Biochemist: The target is a DUF982 domain-containing protein from Rhizobiaceae: MAEIRKWARPISFVSPLTGDYRTIESASDAIAVLRGAGWPVQAGKQLREARKICVEVIDGKRPPAEARRAFIAAAVEAHVFVKEK

The starting binder is an antibody Fv: VH: QVQLVQSGAEVKKPGASVKVSCKASGYTFTDYIMHWVRQAPGQGLEWMGRIYPHNGDTKYAPRLQDRVTMTRDTSTSTVYMELSSLRSEDTAVYYCARSFDGVFPYWGQGTTVTVSS VL: DVVMTQSPLSLPVTLGQPASISCKSSQSLLYSDGKNYLNWFQQRPGQSPRRLIYWASKRASGVPDRFSGSGSGTDFTLKISRVEAEDVGVYYCMQTNQLPLTFGQGTRLEIK

Computed backbone of the complex, before any changes:
């Protein structure tokens, strides 16, 4: 059983699919969102990098904070509003 | 305390428009999503759309998107819903409701709109 | 659109007895964060909807513990362990997983 390594500060973003905030707090949450059908773009540098980094965090190869930052960069690229507090 | 206070009842003729207001207090207005939901007499609830007060972004139910407009005024912490080309089937109680993370803890008191000839 | 189907639509119950309301969605409400975006509301006669349950199973603050929600994916249940007179009203499920947001048709709970 793998432990979920949560970020100290969750991220909330306005999901284009649901029209409301969704809150994520781990690389596992983030990768599911970035691969999901509701993500507004299917390609992009930040999207590809964020997917890679999230996998590496899940595998224990990177600290959890790197996935958090990578998700934010992918959201900016996709014009998805993010609330960092 | 969080409060959502709506404008008073309206009586309209077919073909007219109605604009209902919802004034929010007790929280940071721009941090939450505001929805409009209506309920025809003796019927269930129908989602009409939502506005994000931070930037004014809107999403509308496809059945209504040609007739509904939602706006907000951040200086008065108020959202508005305008429904045009009214028909008798638009007779309903109209509610505003606040959400975050898909959760709807606060609802306005409702505004009755009656459309009759 | 996600179709929400409630059953029964009319639920006469004897005071003190349990009640159970089913809500089925035409698509899964389980989001990638592990939560089911399904809400239950109570609407008493002449009142606005009142939140009972969110994320399928979380009871809202101020809601009596005789109310509980369960289920995942497409099948959800609201239970009242012992019905009281103040429970009279209409109960709605609502999905918040996909636009447009949609409600079940409502279940009218009455004391017989």
């Amino acid at each position: 059983m793998a432990e979920i390594r949560k970020w100290a500060r969750p991220i909330s973003f306005v999901s284009p699919l649901t029209g409301d905030y969704r809150t994520i707090e781990s690389a596992s949450d983030a990768i599911a969102v970035l691969r999901g059908a509701g993500w507004p773009v299917q390609a992009g540098k930040q999207l590809r990098e964020a997917r890679k980094i999230c996998v590496e965090v899940i595998d224990g190869k990177r600290p959890p904070a790197e996935a958090r930052r990578a998700f934010i960069a992918a959201a900016v690229e996709a014009h998805v509003f993010v609330k960092e507090k | 305390q969080v409060q959502l206070v709506q404008s008073g009842a309206e009586v309209k003729k077919p073909g007219a428009s109605v604009k209902v207001s919802c004034k929010a207090s007790g929280y940071t207005f721009t941090d939450y999503i505001m929805h409009w939901v209506r309920q025809a007499p003796g019927q269930g609830l129908e989602w009409m759309g939502r506005i994000y007060p931070h930037n004014g972004d809107t999403k509308y139910a496809p059945r209504l998107q040609d007739r509904v407009t939602m706006t907000r005024d951040t200086s008065t912490s108020t959202v508005y819903m305008e429904l045009s080309s009214l028909r008798s089937e638009d007779t309903a109680v109209y509610y505003c409701a606040r959400s975050f993370d898909g959760v709807f803890p606060y609802w306005g008191q409702g505004t009755t709109v009656t459309v009759s000839s | 659109d996600v179709v929400m189907t409630q059953s029964p639509l009319s639920l006469p119950v004897t005071l003190g007895q349990p009640a159970s309301i089913s809500c089925k969605s035409s698509q899964s409400l389980l989001y990638s964060d592990g939560k089911n975006y399904l809400n239950w509301f109570q609407q008493r006669p002449g009142q606005s909807p009142r939140r009972l349950i969110y994320w399928a199973s979380k009871r809202a603050s101020g809601v009596p513990d005789r109310f509980s929600g369960s289920g995942s994916g497409t099948d959800f249940t609201l239970k009242i362990s012992r019905v009281e007179a103040e429970d009279v009203g209409v109960y709605y499920c609502m999905q918040t997983n996909q636009l447009p947001l949609t409600f079940g048709q409502g279940t009218r709970l009455e004391i017989k």

Where do they meet?

Structural biologist: All structures and binding changes here are computed predictions, not measurements. H: and L: mark the binder's heavy and light chains, each numbered sequentially; target residues have no prefix.

The site centres on the target's Leu17 to Thr23, a loop running into a strand. CDR-H3 hydrogen-bonds to Asp20 and Thr23, and all three heavy-chain CDRs touch Tyr21. The light chain covers Leu17 to Gly19 and Arg22. CDR-H2 also reaches Phe81, while H:Asp31 forms a salt bridge with Lys83. This is our working design until a mutant betters it.

Biochemist: Does H:p.Phe100Lys + L:p.Leu99Pro improve binding?

Structural biologist: No, predicted binding is far worse. H:Phe100 rests against Tyr21, and L:Leu99 makes a backbone hydrogen bond with Leu17. Proline lacks an amide hydrogen and might disrupt that pairing, but the mutant cannot be placed reliably, so its contacts are unknown.

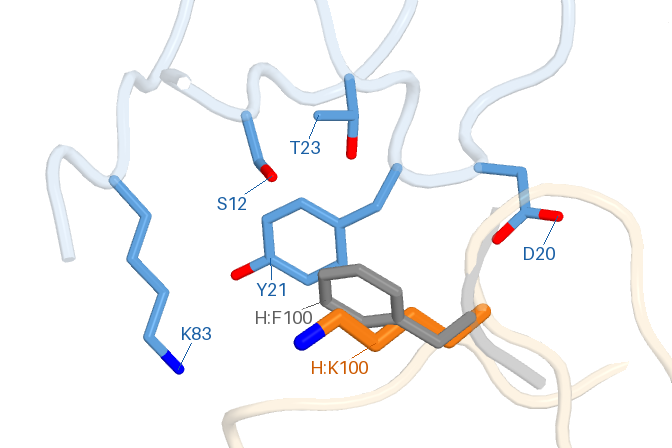
H:p.Phe100Lys, with the old side chain gray, the new one orange, and target residues including Asp20 and Tyr21 blue. Here and below, any dashes link polar atoms that lie close in one sampled model; the description keeps to bonds found in a majority of the models.

Biochemist: Does H:p.Ser99Tyr + H:p.Phe100Tyr weaken the interaction?

Structural biologist: Yes, greatly, in the prediction, and no dependable complex emerges. The small H:Ser99 hydrogen-bonds to Asp20. Tyrosine also has a hydroxyl, but carries it much farther out, on a ring that may not fit.

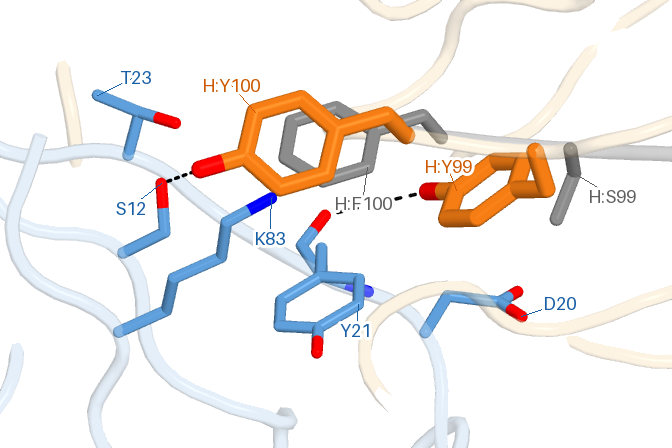
H:p.Ser99Tyr + H:p.Phe100Tyr with target Asp20, Tyr21 and Thr23.

Biochemist: What does H:p.Phe100Trp + L:p.Leu99Asn do to binding?

Structural biologist: It severely impairs modelled binding, leaving the arrangement uncertain. Tryptophan may crowd Tyr21, while polar asparagine may replace leucine poorly against Thr18 and Gly19.

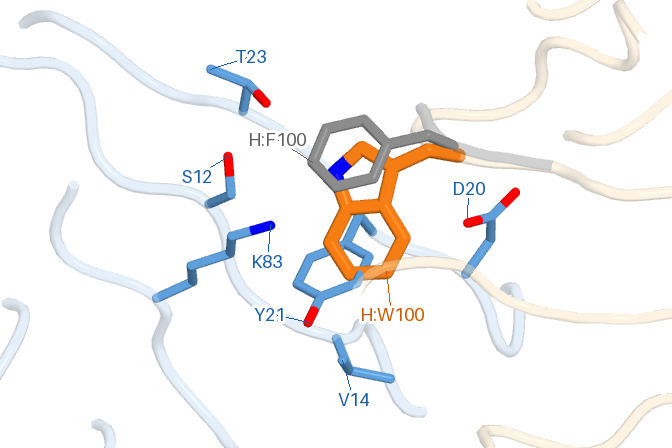
H:p.Phe100Trp overlaid on the working design's pose, near target Asp20 and Tyr21.

Biochemist: How does H:p.Asp101Tyr + H:p.Gly102Tyr change affinity?

Structural biologist: It is predicted to lower it sharply. H:Asp101 hydrogen-bonds to Thr23's backbone and side chain, and H:Gly102's backbone bonds to Asp20. Two rings could distort this part of CDR-H3, though there is no trustworthy structure to check.

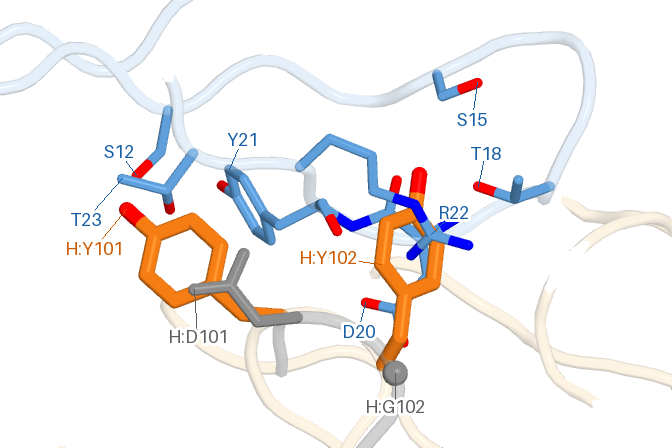
H:p.Asp101Tyr + H:p.Gly102Tyr superimposed on the working design's pose, with target Asp20 and Thr23.

Biochemist: Which binds more tightly, H:p.Ser99Asn + L:p.Leu99Met or the working design?

Structural biologist: The working design, by a wide computed margin. Even these modest edits leave the docking unresolved. Asparagine may miss serine's bond to Asp20, or flexible methionine may fit Thr18 and Gly19 less well than branched leucine.

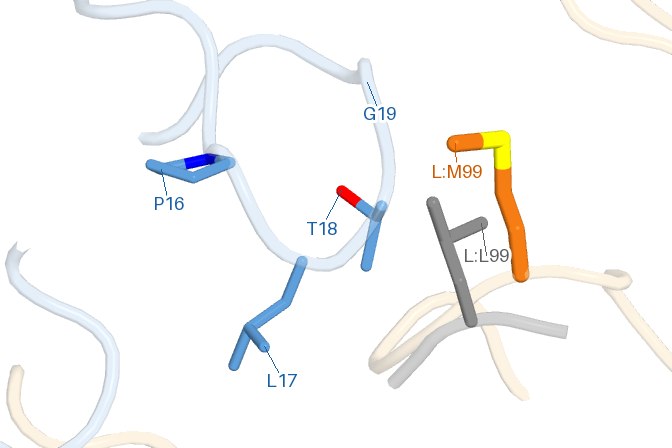
L:p.Leu99Met beside target Leu17, Thr18 and Gly19.

Biochemist: Does H:p.Ser99Tyr + H:p.Asp101Lys enhance binding?

Structural biologist: No, expected binding falls steeply, with no clear placement. Both edits replace short hydrogen-bonding side chains, facing Asp20 and Thr23 respectively. Lysine also cannot accept a hydrogen bond as aspartate can.

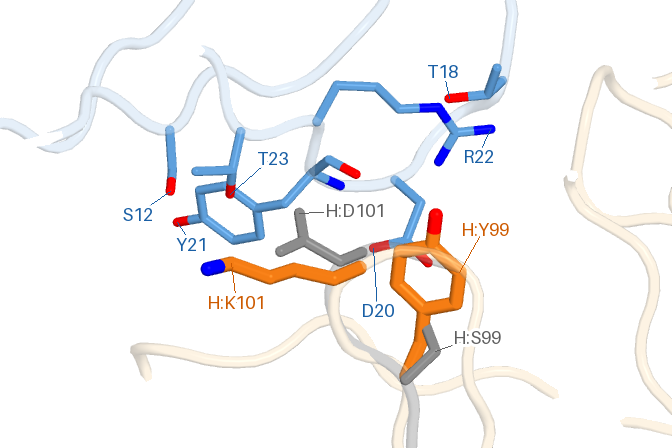
H:p.Ser99Tyr + H:p.Asp101Lys laid onto the working design's pose, with target Asp20 and Thr23.

Biochemist: Does H:p.Asp101Trp + L:p.Tyr31Glu improve binding?

Structural biologist: No, it is predicted to be much worse. L:Tyr31 lies against Arg22, so glutamate could in principle form a salt bridge, but no credible complex supports that. Losing the ring, or aspartate's bonds to Thr23, may cost more.

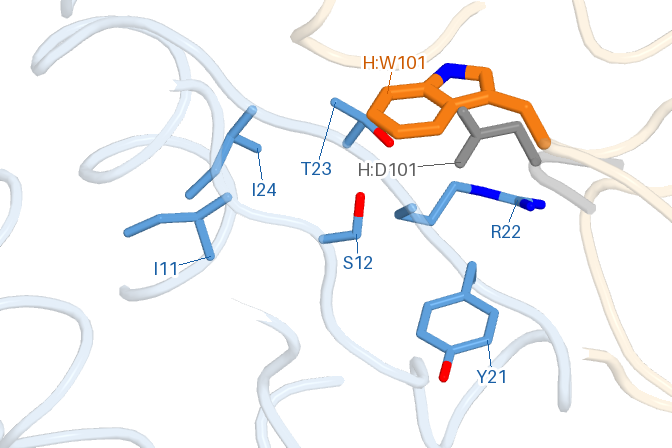
H:p.Asp101Trp overlaid on the working design's pose, near target Arg22 and Thr23.

Biochemist: Does H:p.Asp101Leu + H:p.Gly102Arg weaken the interaction?

Structural biologist: Yes, the modelled interaction is far weaker and its geometry unclear. Leucine's side chain cannot hydrogen-bond to Thr23. Arginine complements Asp20's charge, but may lack room where glycine sits.

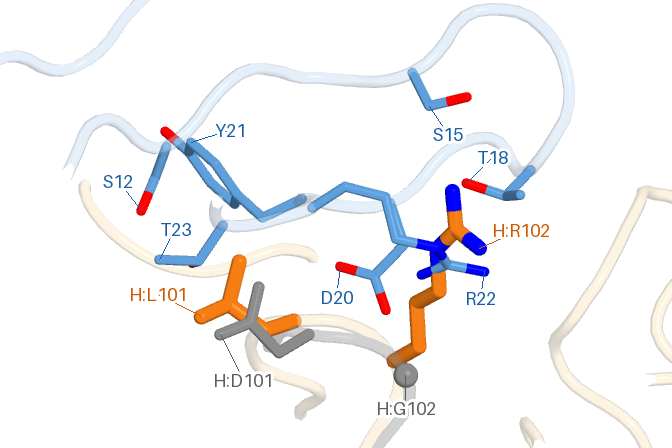
H:p.Asp101Leu + H:p.Gly102Arg superimposed on the working design's pose, with target Asp20 and Thr23.

Biochemist: Explain what H:p.Arg50Phe + L:p.Tyr37Trp does.

Structural biologist: It leaves predicted binding about unchanged. H:Phe50 keeps arginine's packing against Gly19 without its hydrogen bond, and L:Trp37 still offers Arg22 an aromatic face. H:Tyr52 trades Tyr21 and Phe81 for packing and a hydrogen bond at Gly19, perhaps compensating. Neither edit is kept.

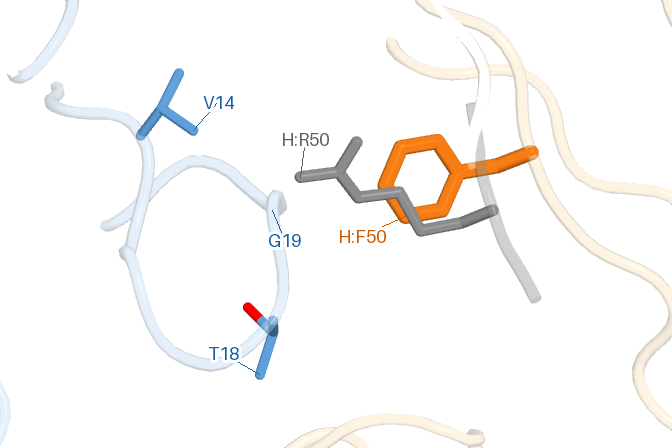
H:p.Arg50Phe with target Val14, Thr18 and Gly19.

Biochemist: How does H:p.Ile33Trp + L:p.Tyr37Lys change affinity?

Structural biologist: Computed affinity drops a long way, and the new contacts are uncertain. H:Ile33 fits against Asp20 and Tyr21, where tryptophan may be too large. Lysine would replace a ring with positive charge beside the positive Arg22.

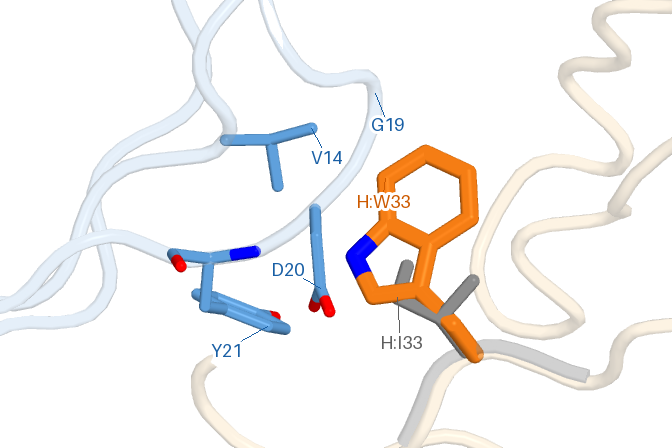
H:p.Ile33Trp laid onto the working design's pose, beside target Asp20 and Tyr21.

Biochemist: Compare H:p.Ser99Arg + L:p.Tyr37Asn with the working design: which binds more tightly?

Structural biologist: The working design is predicted to, by far; the mutant finds no convincing position. Arginine may be too long to replace serine at Asp20 despite its charge, and asparagine removes a ring from Arg22.

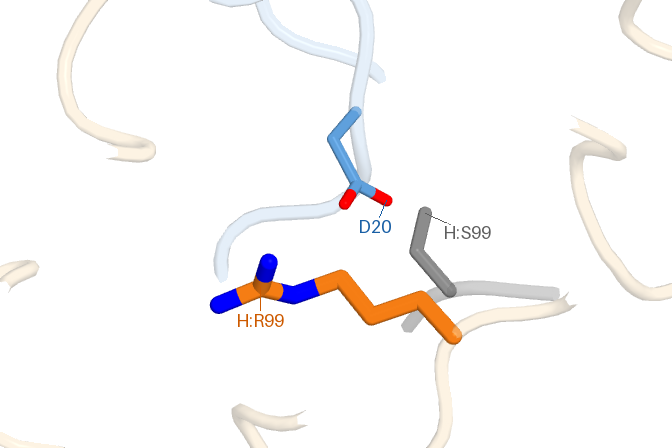
H:p.Ser99Arg overlaid on the working design's pose, with target Asp20.

Biochemist: Does H:p.Asp101Gln + H:p.Gly102Arg enhance binding?

Structural biologist: No, modelled binding is greatly reduced, without a reliable structure. Glutamine could hydrogen-bond to Thr23, yet this pair fails as the leucine version does. The shared arginine is suspect, but both mutants also lose aspartate.

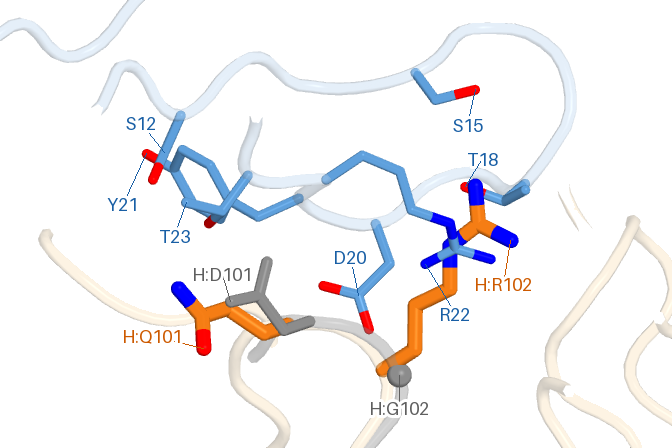
H:p.Asp101Gln + H:p.Gly102Arg superimposed on the working design's pose, near target Asp20 and Thr23.

Biochemist: Does L:p.Asn97Leu + L:p.Leu99Ala improve binding?

Structural biologist: No, predicted binding is far poorer and the complex ill-defined. L:Asn97 only grazes Leu17, Thr18 and Arg22, whereas L:Leu99 sits against Thr18 and Gly19. Trimming it to alanine plausibly removes useful packing.

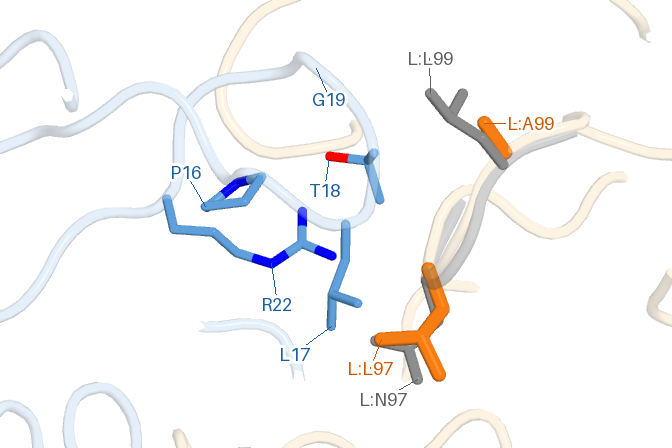
L:p.Asn97Leu + L:p.Leu99Ala with target Leu17, Thr18, Gly19 and Arg22.

Biochemist: Does H:p.Tyr52Asn + L:p.Asn97Leu weaken the interaction?

Structural biologist: No, the predicted interaction tightens, and this becomes the working design. The edited residues hardly explain it: H:Tyr52 contacts Val14, Tyr21 and Phe81, whereas H:Asn52 just brushes the first two, and L:Leu97 stays marginal. Elsewhere, backbone hydrogen bonds appear from H:Asp31 to Lys83 and H:Asp101 to Tyr21, while bonds from H:Asp101 to Thr23's side chain and L:Thr96 to Arg22 disappear. The binder may settle differently. Since L:Leu97 is tolerated here, alanine looks the likelier problem in the previous mutant.

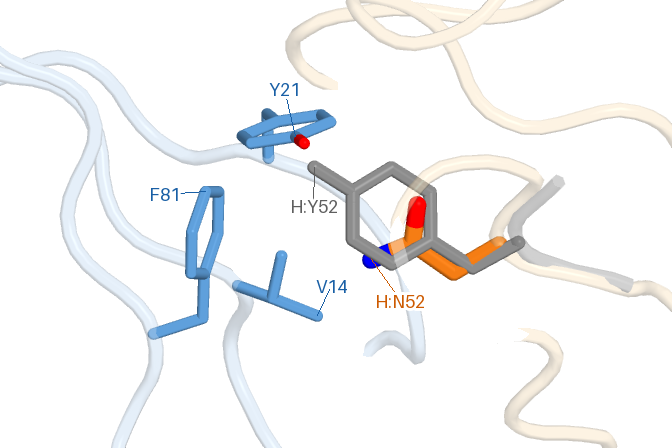
H:p.Tyr52Asn with target Val14, Tyr21 and Phe81.

Biochemist: What does H:p.His54Asp + H:p.Phe100Lys do to binding?

Structural biologist: It strongly enhances computed binding, and both edits join the working design. H:Asp54 keeps histidine's contact with Phe81 and adds packing and a salt bridge with Lys83. H:Lys100 lies against Tyr21 as phenylalanine does. H:Thr30's backbone gains bonds to Tyr21 and Lys83, and H:Asn52 closes onto Tyr21, although H:Asp31's backbone bond and L:Tyr37's contact with Arg22 go. Neither edit earns sole credit, but lysine's acceptance here casts suspicion on the first mutant's proline.

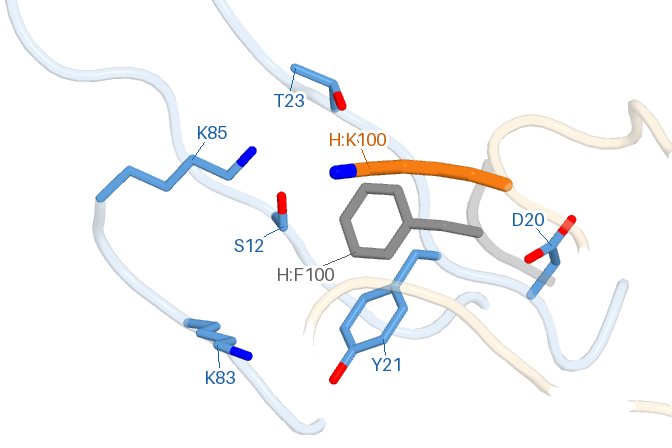
H:p.Phe100Lys with target Asp20, Tyr21, Lys83 and Lys85.

Biochemist: How does H:p.Asp54Phe + H:p.Pro105Asp change affinity?

Structural biologist: Predicted affinity stays about level, so the working design stands. H:Phe54 touches Phe81 and Lys83 without the salt bridge, and neither H:Pro105 nor H:Asp105 steadily contacts the target. L:Tyr31 picks up Ala37, while H:Asn55 leaves Phe81 and H:Lys100 leaves Tyr21. The salt bridge therefore seems replaceable, perhaps by aromatic packing.

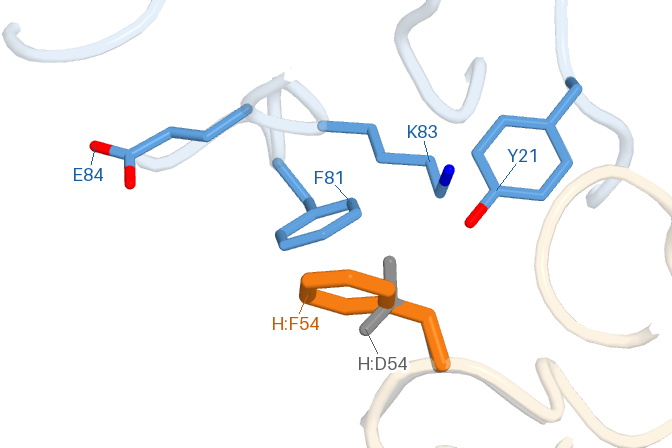
H:p.Asp54Phe beside target Tyr21, Phe81 and Lys83.

Biochemist: Which binds more tightly, H:p.Asp101Ser + L:p.Leu99Asn or the working design?

Structural biologist: The working design, according to the prediction. H:Ser101 keeps the backbone bonds to Asp20 and Tyr21 but loses the bond to Thr23's backbone, perhaps being too short. L:Asn99 bonds to Thr18's backbone, but gives up leucine's packing and backbone pairing with Leu17. Either loss could matter.

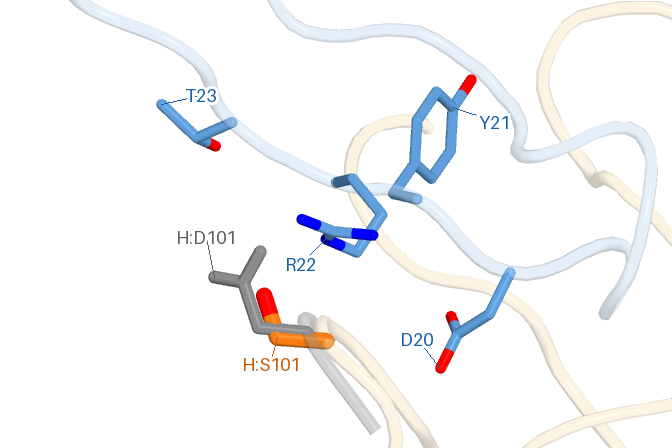
H:p.Asp101Ser with target Asp20, Tyr21 and Thr23.

Biochemist: Does H:p.Lys100Asn + L:p.Ser32Phe enhance binding?

Structural biologist: No, it reduces expected binding. H:Asn100 scarcely reaches Tyr21, presumably lacking lysine's long hydrocarbon stem. L:Phe32 still touches Ala32 but loses serine's hydrogen bond to its backbone. H:Thr30's bond to Tyr21 and L:Tyr31's contact with Gly36 also vanish.

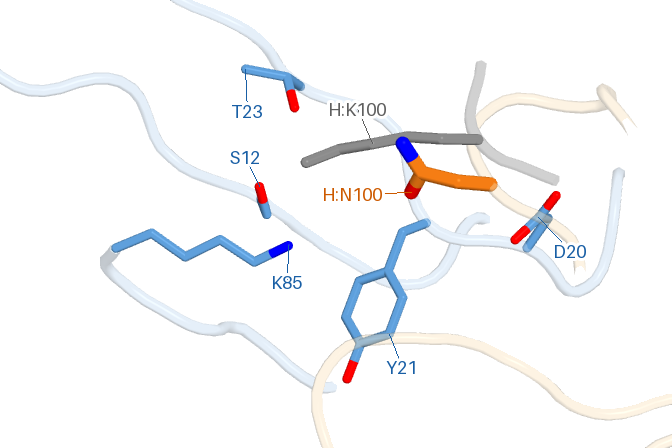
H:p.Lys100Asn with target Asp20, Tyr21 and Lys85.

Biochemist: Which design is best overall?

Structural biologist: The one carrying H:p.Tyr52Asn + H:p.His54Asp + H:p.Phe100Lys + L:p.Asn97Leu: VH: QVQLVQSGAEVKKPGASVKVSCKASGYTFTDYIMHWVRQAPGQGLEWMGRINPDNGDTKYAPRLQDRVTMTRDTSTSTVYMELSSLRSEDTAVYYCARSKDGVFPYWGQGTTVTVSS VL: DVVMTQSPLSLPVTLGQPASISCKSSQSLLYSDGKNYLNWFQQRPGQSPRRLIYWASKRASGVPDRFSGSGSGTDFTLKISRVEAEDVGVYYCMQTLQLPLTFGQGTRLEIK

It is predicted to bind far better than the start, with moderate confidence in the interface.

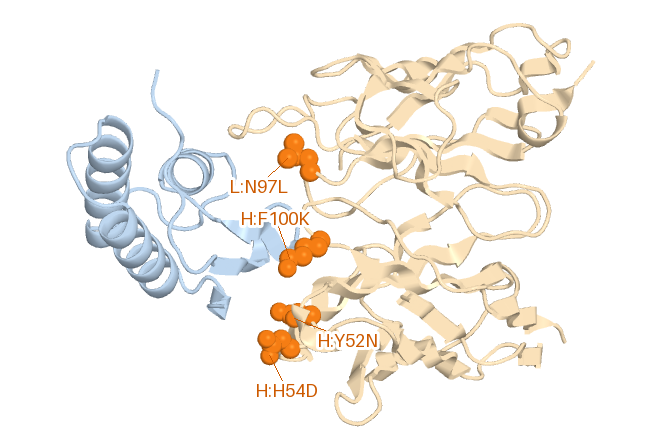
The final complex, with the target pale blue, the binder pale orange, and side chains differing from the start as orange spheres.

Biochemist: What does this target want from a binder?

Structural biologist: The predictions favor a close, hydrogen-bonded fit from Asp20 to Thr23, supplied by small H:Ser99, the carboxylate and backbone of H:Asp101, and H:Gly102. Around Tyr21 they favor H:Ile33, compact H:Asn52 and a side chain long enough to pack, such as H:Lys100. Lys83 meets H:Thr30 and the acidic H:Asp31 and H:Asp54, though phenylalanine appears acceptable at the last.

On the light chain, the favored design covers Leu17 to Gly19 with hydrophobic L:Leu97 and L:Leu99, meets Arg22 with aromatic L:Tyr31 and acidic L:Asp33, and offers Ala32's backbone the hydroxyl of L:Ser32.

The predictions disfavor enlarging H:Ser99 or H:Gly102, even to offer Asp20 a positive charge, and replacing H:Asp101 or L:Leu99. Because every mutant pairs two edits, these preferences for single positions remain inferences.